# A nanobody against a GntR family regulator, mutation by mutation

Let's begin with the surface our nanobody covers. The target is a GntR family transcriptional regulator from Cupriavidus, and the site spans several strands, a helix near the start of the chain and a loop near its end. Every structure and outcome here is computed, and none comes from a binding experiment.

Here is the target: MAARLDNFSELARRRGMTPASERVAFERRRATTQEAAALALPDADEIVRLTRLRKADGQIFWMDVTTLALAVLPDASAIGESLYAYLERIGKPVLRVTEKLRAIVATEELAARLGIEPGEPLLHIRRTGYTHDDQPVELTDAYYLNDFYELTP

And here is the starting nanobody: EVQLVESGGGLVQPGGSLRLSCAASGRTDSVVLYGWFRQAPGKGRELVASIIVPFGRTYYPDSVEGRFTISRDNAKRMVYLQMNSLRAEDTAVYYCAAAEFLGFFLFRFYWGQGTQVTVSS

In silico complex, binder last:
Amino acid sequence: MAARLDNFSELARRRGMTPASERVAFERRRATTQEAAALALPDADEIVRLTRLRKADGQIFWMDVTTLALAVLPDASAIGESLYAYLERIGKPVLRVTEKLRAIVATEELAARLGIEPGEPLLHIRRTGYTHDDQPVELTDAYYLNDFYELTP
Amino acid sequence: EVQLVESGGGLVQPGGSLRLSCAASGRTDSVVLYGWFRQAPGKGRELVASIIVPFGRTYYPDSVEGRFTISRDNAKRMVYLQMNSLRAEDTAVYYCAAAEFLGFFLFRFYWGQGTQVTVSS
């Protein structure tokens, strides 16, 4: 069963934990060729990248980096608790997703943000969310920790 | 626990081929991904191939795309890495890895002991 990014808060609460998300970066820049293709944008069009740490009871579970067209998310504070709820409110609901899972090793920057050592293995899930007419609306890279944390039933 | 044992490393000339094998044992039912990583002297560890369970989708970085192929024999609990068109920069210790899903967004990696691959004239 693949983890869904948008239901973490519900699952954490059901386990008696306090979920939190910490916005650690919001960057505006031009898309790479790959990002533009993934989002069906003109090459070098403007995008934003939102970096968040997802936590429960103070423990980091993953970090995600969400890429969207600037026009879709000009102000990061507009998201609230759920990216998908936000997208629905602006008339671009996510109706279909694709996900690709792979393993990576933590770079120095990624390790610093996650509080781990560089070179530590992580699972990486790349998710593309599609709205009406199969138009891509968001691309999320999620990086899951290699963790020995054990949750009791 | 998951236990992984690699084999098949050795010395090979540039342009040659080599097939690595990884025997997986123990509690493998919760493994969601197998992978091959390598570490060259003085460098950090890097992923060279991964395959997801159960769909079998593979991933390769650009440095090995088109030259390396990961595959899995579920009945034998074996994971393979076919390495073709080998280059000097492929010289490294190669590690088999498995990622187990522990539930609630938690994962654990397991590693083999590594097998040396040397590409030299």

Numbering runs sequentially along each chain, without an antibody scheme. The binder's CDR1, CDR2 and nearby framework face the target strand carrying L101, R102 and A103. Its CDR3 stretches from target F8 and L11 on the helix across to L123 and D147. We compare each design with the baseline, the best one so far.

## 1. L33V

With L33V, the design ranks far worse. In CDR1, the leucine lies against target L101, R102 and A103; with valine, the binder cannot be placed reliably. The shorter side chain may fail to reach across this strand. We keep leucine.

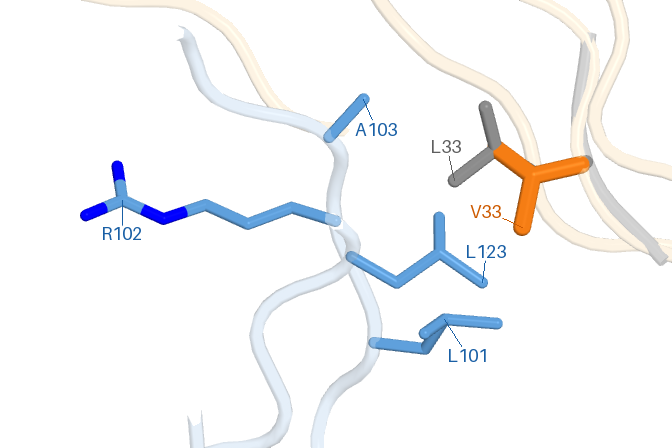
L33V is overlaid on the earlier pose beside target L101, R102, A103 and L123, with the old side chain gray, the new one orange and target residues blue. In every panel, a dashed line is a polar contact in that particular model; a bond that most other predictions lack is treated as absent in the text.

## 2. R108S

R108S is predicted to destabilize the complex severely. This CDR3 arginine only grazes target N146, D147 and F148, yet the serine variant has no dependable binding arrangement. Such light contacts hardly explain the loss, although attraction to the acidic D147 may matter. Arginine stays.

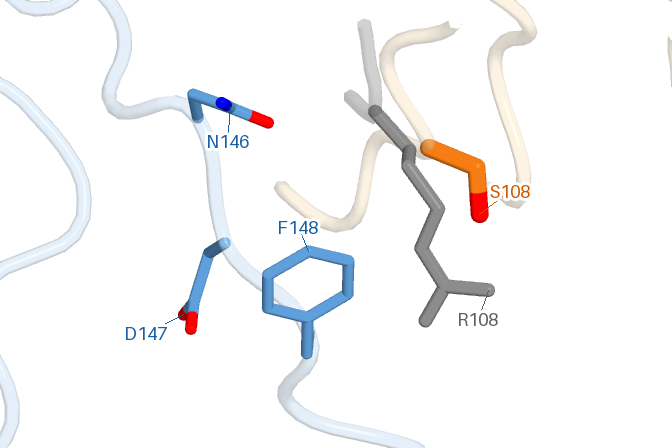
R108S is superimposed on the earlier pose near target N146, D147 and F148.

## 3. I52V

Next comes I52V in CDR2, and predicted binding is greatly improved. Both side chains rest on target L101. Elsewhere, binder V32 now meets that leucine and binder R57 meets target K100, while binder F37 leaves target A103. Removing one carbon may let the neighboring loops settle against the strand. This becomes our baseline.

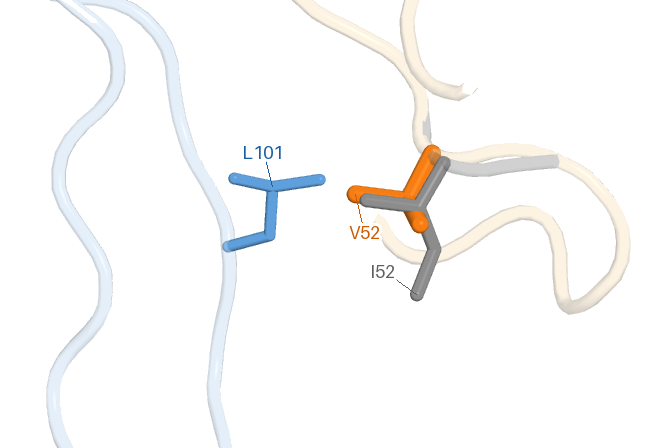
I52V is shown beside target L101.

## 4. L106I

L106I leaves predicted binding essentially unchanged. This CDR3 residue keeps its contact with target F61 and exchanges target L151 for D147, while binder R57 loses its contact with target K100. The two equally sized hydrophobic side chains seem interchangeable here, and the baseline stands.

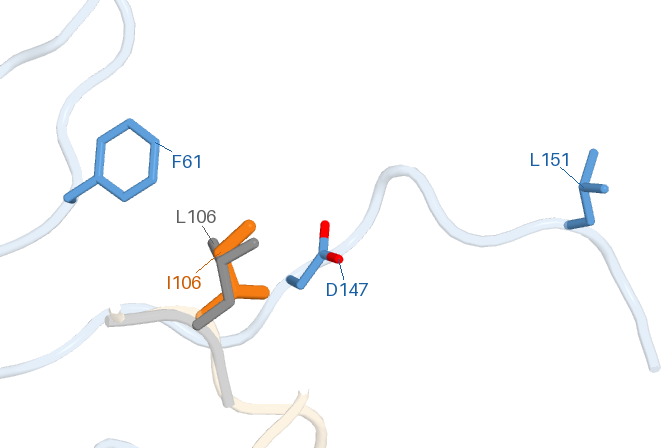
L106I appears with target F61, D147 and L151.

## 5. F55N+L106I+F107V

The combination F55N+L106I+F107V ranks better. Position 55 in CDR2 makes no consistent contact before or after. Binder I106 retains target F61 and L151 and adds R15 and D147. Binder V107, like the phenylalanine, touches target L123 and Y144 and forms a backbone-to-backbone hydrogen bond with D147, which needs no aromatic ring.

Around them, binder F101 gains target I125 and Y144, and binder F105 gains target R15. Binder A99 loses its packing with target L123, as does binder F104 with target F8 and A12. Perhaps the smaller valine makes room for binder F101, but we cannot credit any one mutation. All three go forward.

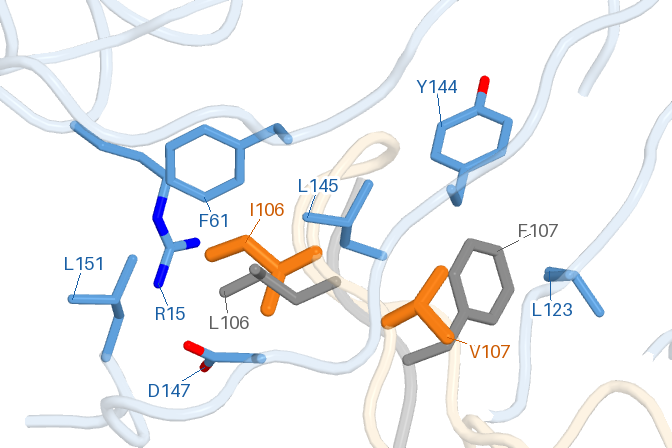
F107V and L106I are shown among target R15, F61, L123, Y144, D147 and L151.

## 6. A99V

With A99V, the modelled interface improves. The alanine at the base of CDR3 scarcely reaches target L123, whereas valine sits against it, plausibly filling a hydrophobic gap. Binder L102 also gains target P153, and binder F104 recovers target F8 and A12. Meanwhile, binder F105 and I106 release target R15, and F105 also leaves target F61. Valine joins the baseline.

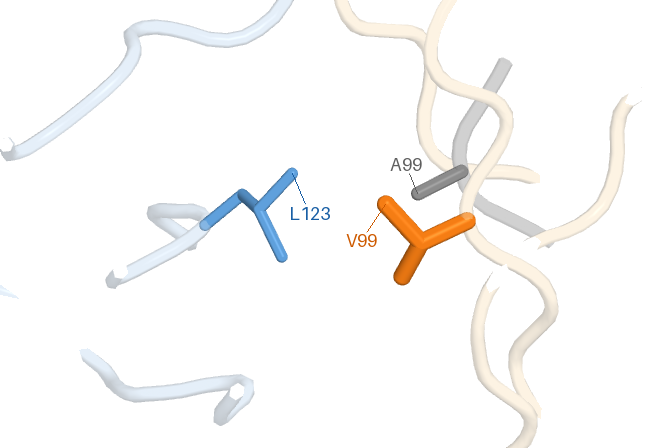
A99V is drawn next to target L123.

## 7. F109L

F109L sharply reduces predicted binding. Late in CDR3, the phenylalanine nestles against target P121, L122 and N146, and its backbone hydrogen-bonds to N146. The leucine variant gives no trustworthy placement. Hydrophobicity alone seems insufficient, suggesting that the ring's size or flatness matters. We retain phenylalanine.

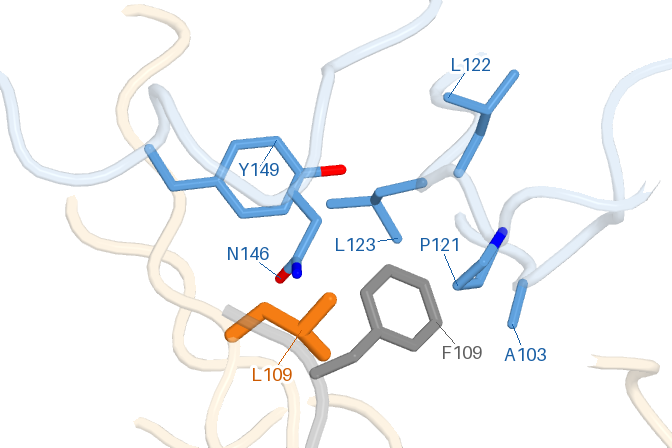
F109L is seen with target residues including P121, L122, L123 and N146.

## 8. V52P+L102E+F104I

Together, V52P+L102E+F104I make the design rank worse. Binder P52 loses the hold on target L101, and binder E102 gives up target P153 while only brushing R15. Binder F104 spans target F8, L11, A12, R15, M17 and F61, but isoleucine reaches just L11 and W62.

The whole binder shifts, with its F105 moving from target Y144 toward A12 and R15. Lost hydrophobic packing is a likely cause, though we cannot separate the mutations. None is kept.

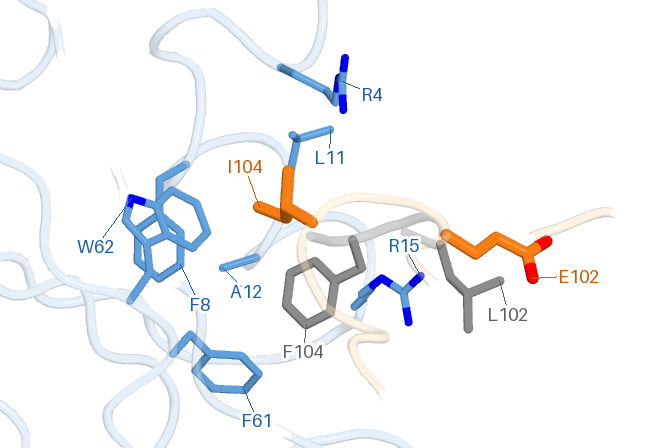
F104I and L102E appear near target F8, L11, A12, R15, F61 and W62.

## 9. Y59F

After Y59F, the design ranks about the same. Either ring at this CDR2 position leans on target R102. The tyrosine's hydrogen bond to that arginine in the starting design is already absent from the baseline, which may explain why the hydroxyl is dispensable. We stay with tyrosine.

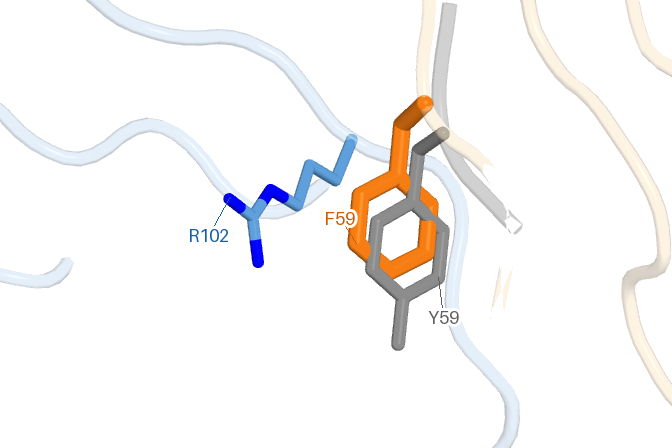
Y59F is shown alongside target R102.

## 10. G103R+F105E+V107Y

With G103R+F105E+V107Y, the modelled interface deteriorates. Binder G103 lightly touches target P153; arginine there brings positive charge near target R14 and R15. Binder E105 forms salt bridges with target R4 and R127 and a hydrogen bond to Y144, but loses the phenylalanine's contacts with target L5 and F8. Binder Y107 adds target I125 and loses the backbone bond to D147.

The binder also repositions, and its F101 leaves target L123, I125 and Y144. Repulsion, lost packing and crowding could each contribute, and the new salt bridges apparently do not compensate. The baseline holds.

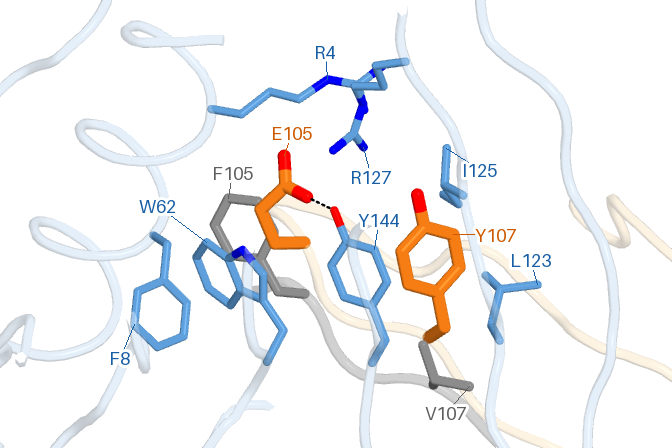
F105E and V107Y are drawn with target R4, F8, W62, L123, I125, R127 and Y144.

## 11. Y59Q

Predicted binding is about unchanged by Y59Q. Glutamine lies along target R102 as tyrosine does. Taken with the phenylalanine result, this suggests that the contact requires neither the hydroxyl nor the ring. Tyrosine remains.

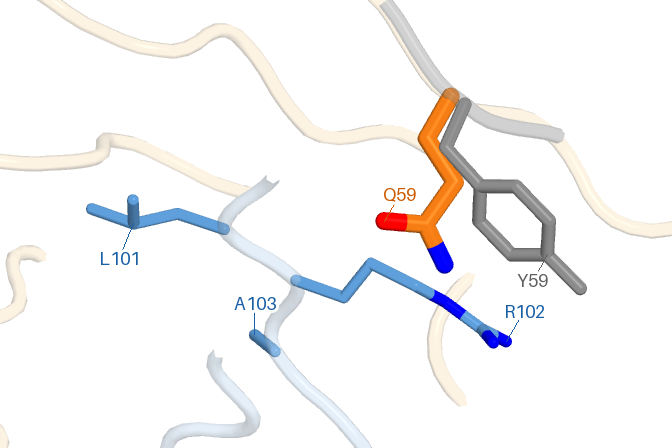
Y59Q appears beside target L101, R102 and A103.

## 12. F104P

F104P is predicted to destabilize the complex. The ring's broad contact with the target helix, M17 and F61 gives way to proline touching target W62 and Y144. Binder F105 moves from target Y144 to A12, R15 and F61, while binder L102 loses target P153 and binder I106 loses target D147. Proline offers less surface and constrains the backbone, and either could hurt. We keep phenylalanine.

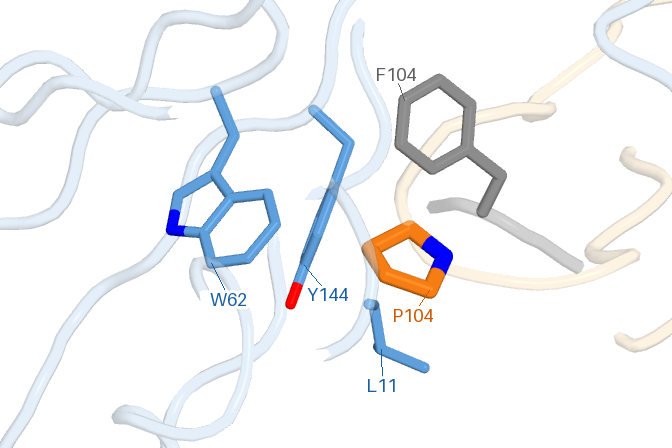
F104P is shown with target L11, W62 and Y144, the old binder overlaid on the new pose.

## 13. F101Q

The F101Q design ranks worse. This CDR3 ring contacts target M1, L123, I125 and Y144, whereas glutamine merely skims R4, L123, I125 and Y144. Among other changes, binder L33 loses target A103, and binder F104 trades target A12 and R15 for R4. A polar amide probably suits this largely nonpolar patch poorly, and we leave it behind.

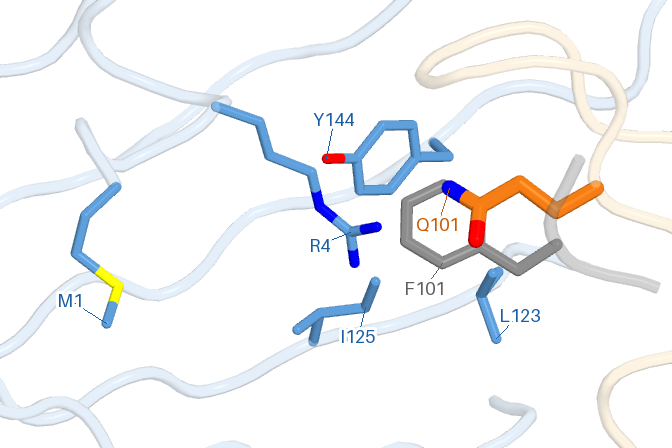
F101Q is seen among target M1, R4, L123, I125 and Y144.

## 14. F109K

With F109K, predicted binding is greatly reduced. Phenylalanine fits against target P121, L122 and N146, but lysine leaves the binder's placement too uncertain to read new contacts. Since uncharged leucine also fares badly, loss of the ring is a simpler explanation than charge alone. The mutation is dropped.

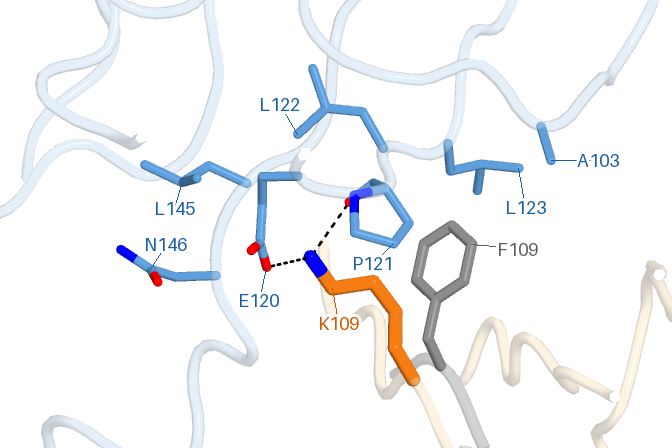
F109K is drawn with target residues including E120, P121, L122, L123 and N146.

## 15. R57S

R57S makes no appreciable difference to predicted binding. The CDR2 arginine sits near target K100, another positive charge, while serine makes no lasting contact. Any relief from repulsion appears small or offset, so the baseline keeps arginine.

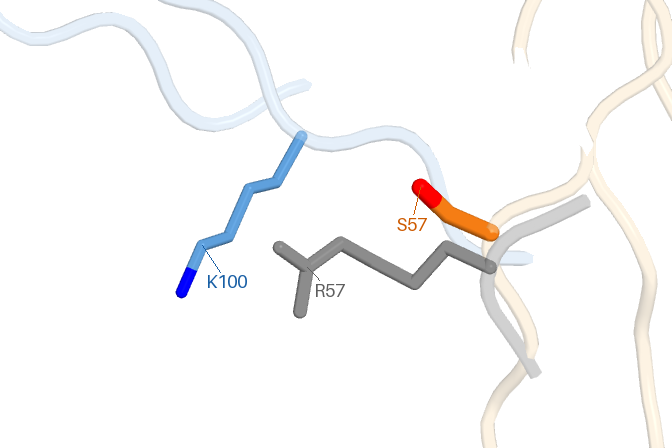
R57S is shown near target K100.

## What this target wants

Our best design is the sixth, carrying I52V+F55N+A99V+L106I+F107V. It ranks far better than the start, and its interface is predicted with confidence.

Here is its sequence: EVQLVESGGGLVQPGGSLRLSCAASGRTDSVVLYGWFRQAPGKGRELVASIVVPNGRTYYPDSVEGRFTISRDNAKRMVYLQMNSLRAEDTAVYYCAAVEFLGFFIVRFYWGQGTQVTVSS

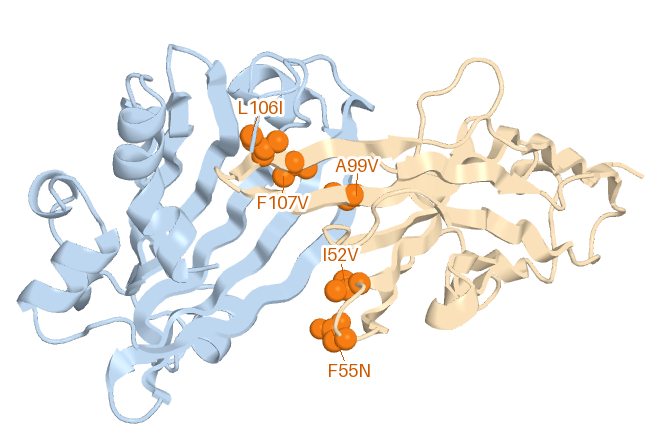
The final complex shows the target in pale blue and the binder in pale orange, with side chains that differ from the start as orange spheres.

So what do we take away? The predictions favor aromatic rings in CDR3: binder F101 over target L123, I125 and Y144, binder F104 against the helix, and binder F109 beside target P121 and L122. Binder F105 also covers the helix, though no design tests it alone. They favor keeping binder R108, which in the final model forms a salt bridge with target D147 and a hydrogen bond to the backbone of target L151.

At the binder's aliphatic positions, the preference is for a particular size: leucine at 33 and valine at 52 against target L101, and valine at 99 against target L123. Valine at 107 preserves the backbone bond to target D147. Binder positions 57, 59 and 106 tolerate the alternatives tried.

The predictions argue against shortening binder L33 or R108 and against replacing those CDR3 rings with smaller or polar side chains. Above all, they favor close hydrophobic packing, even over a design that offers new salt bridges.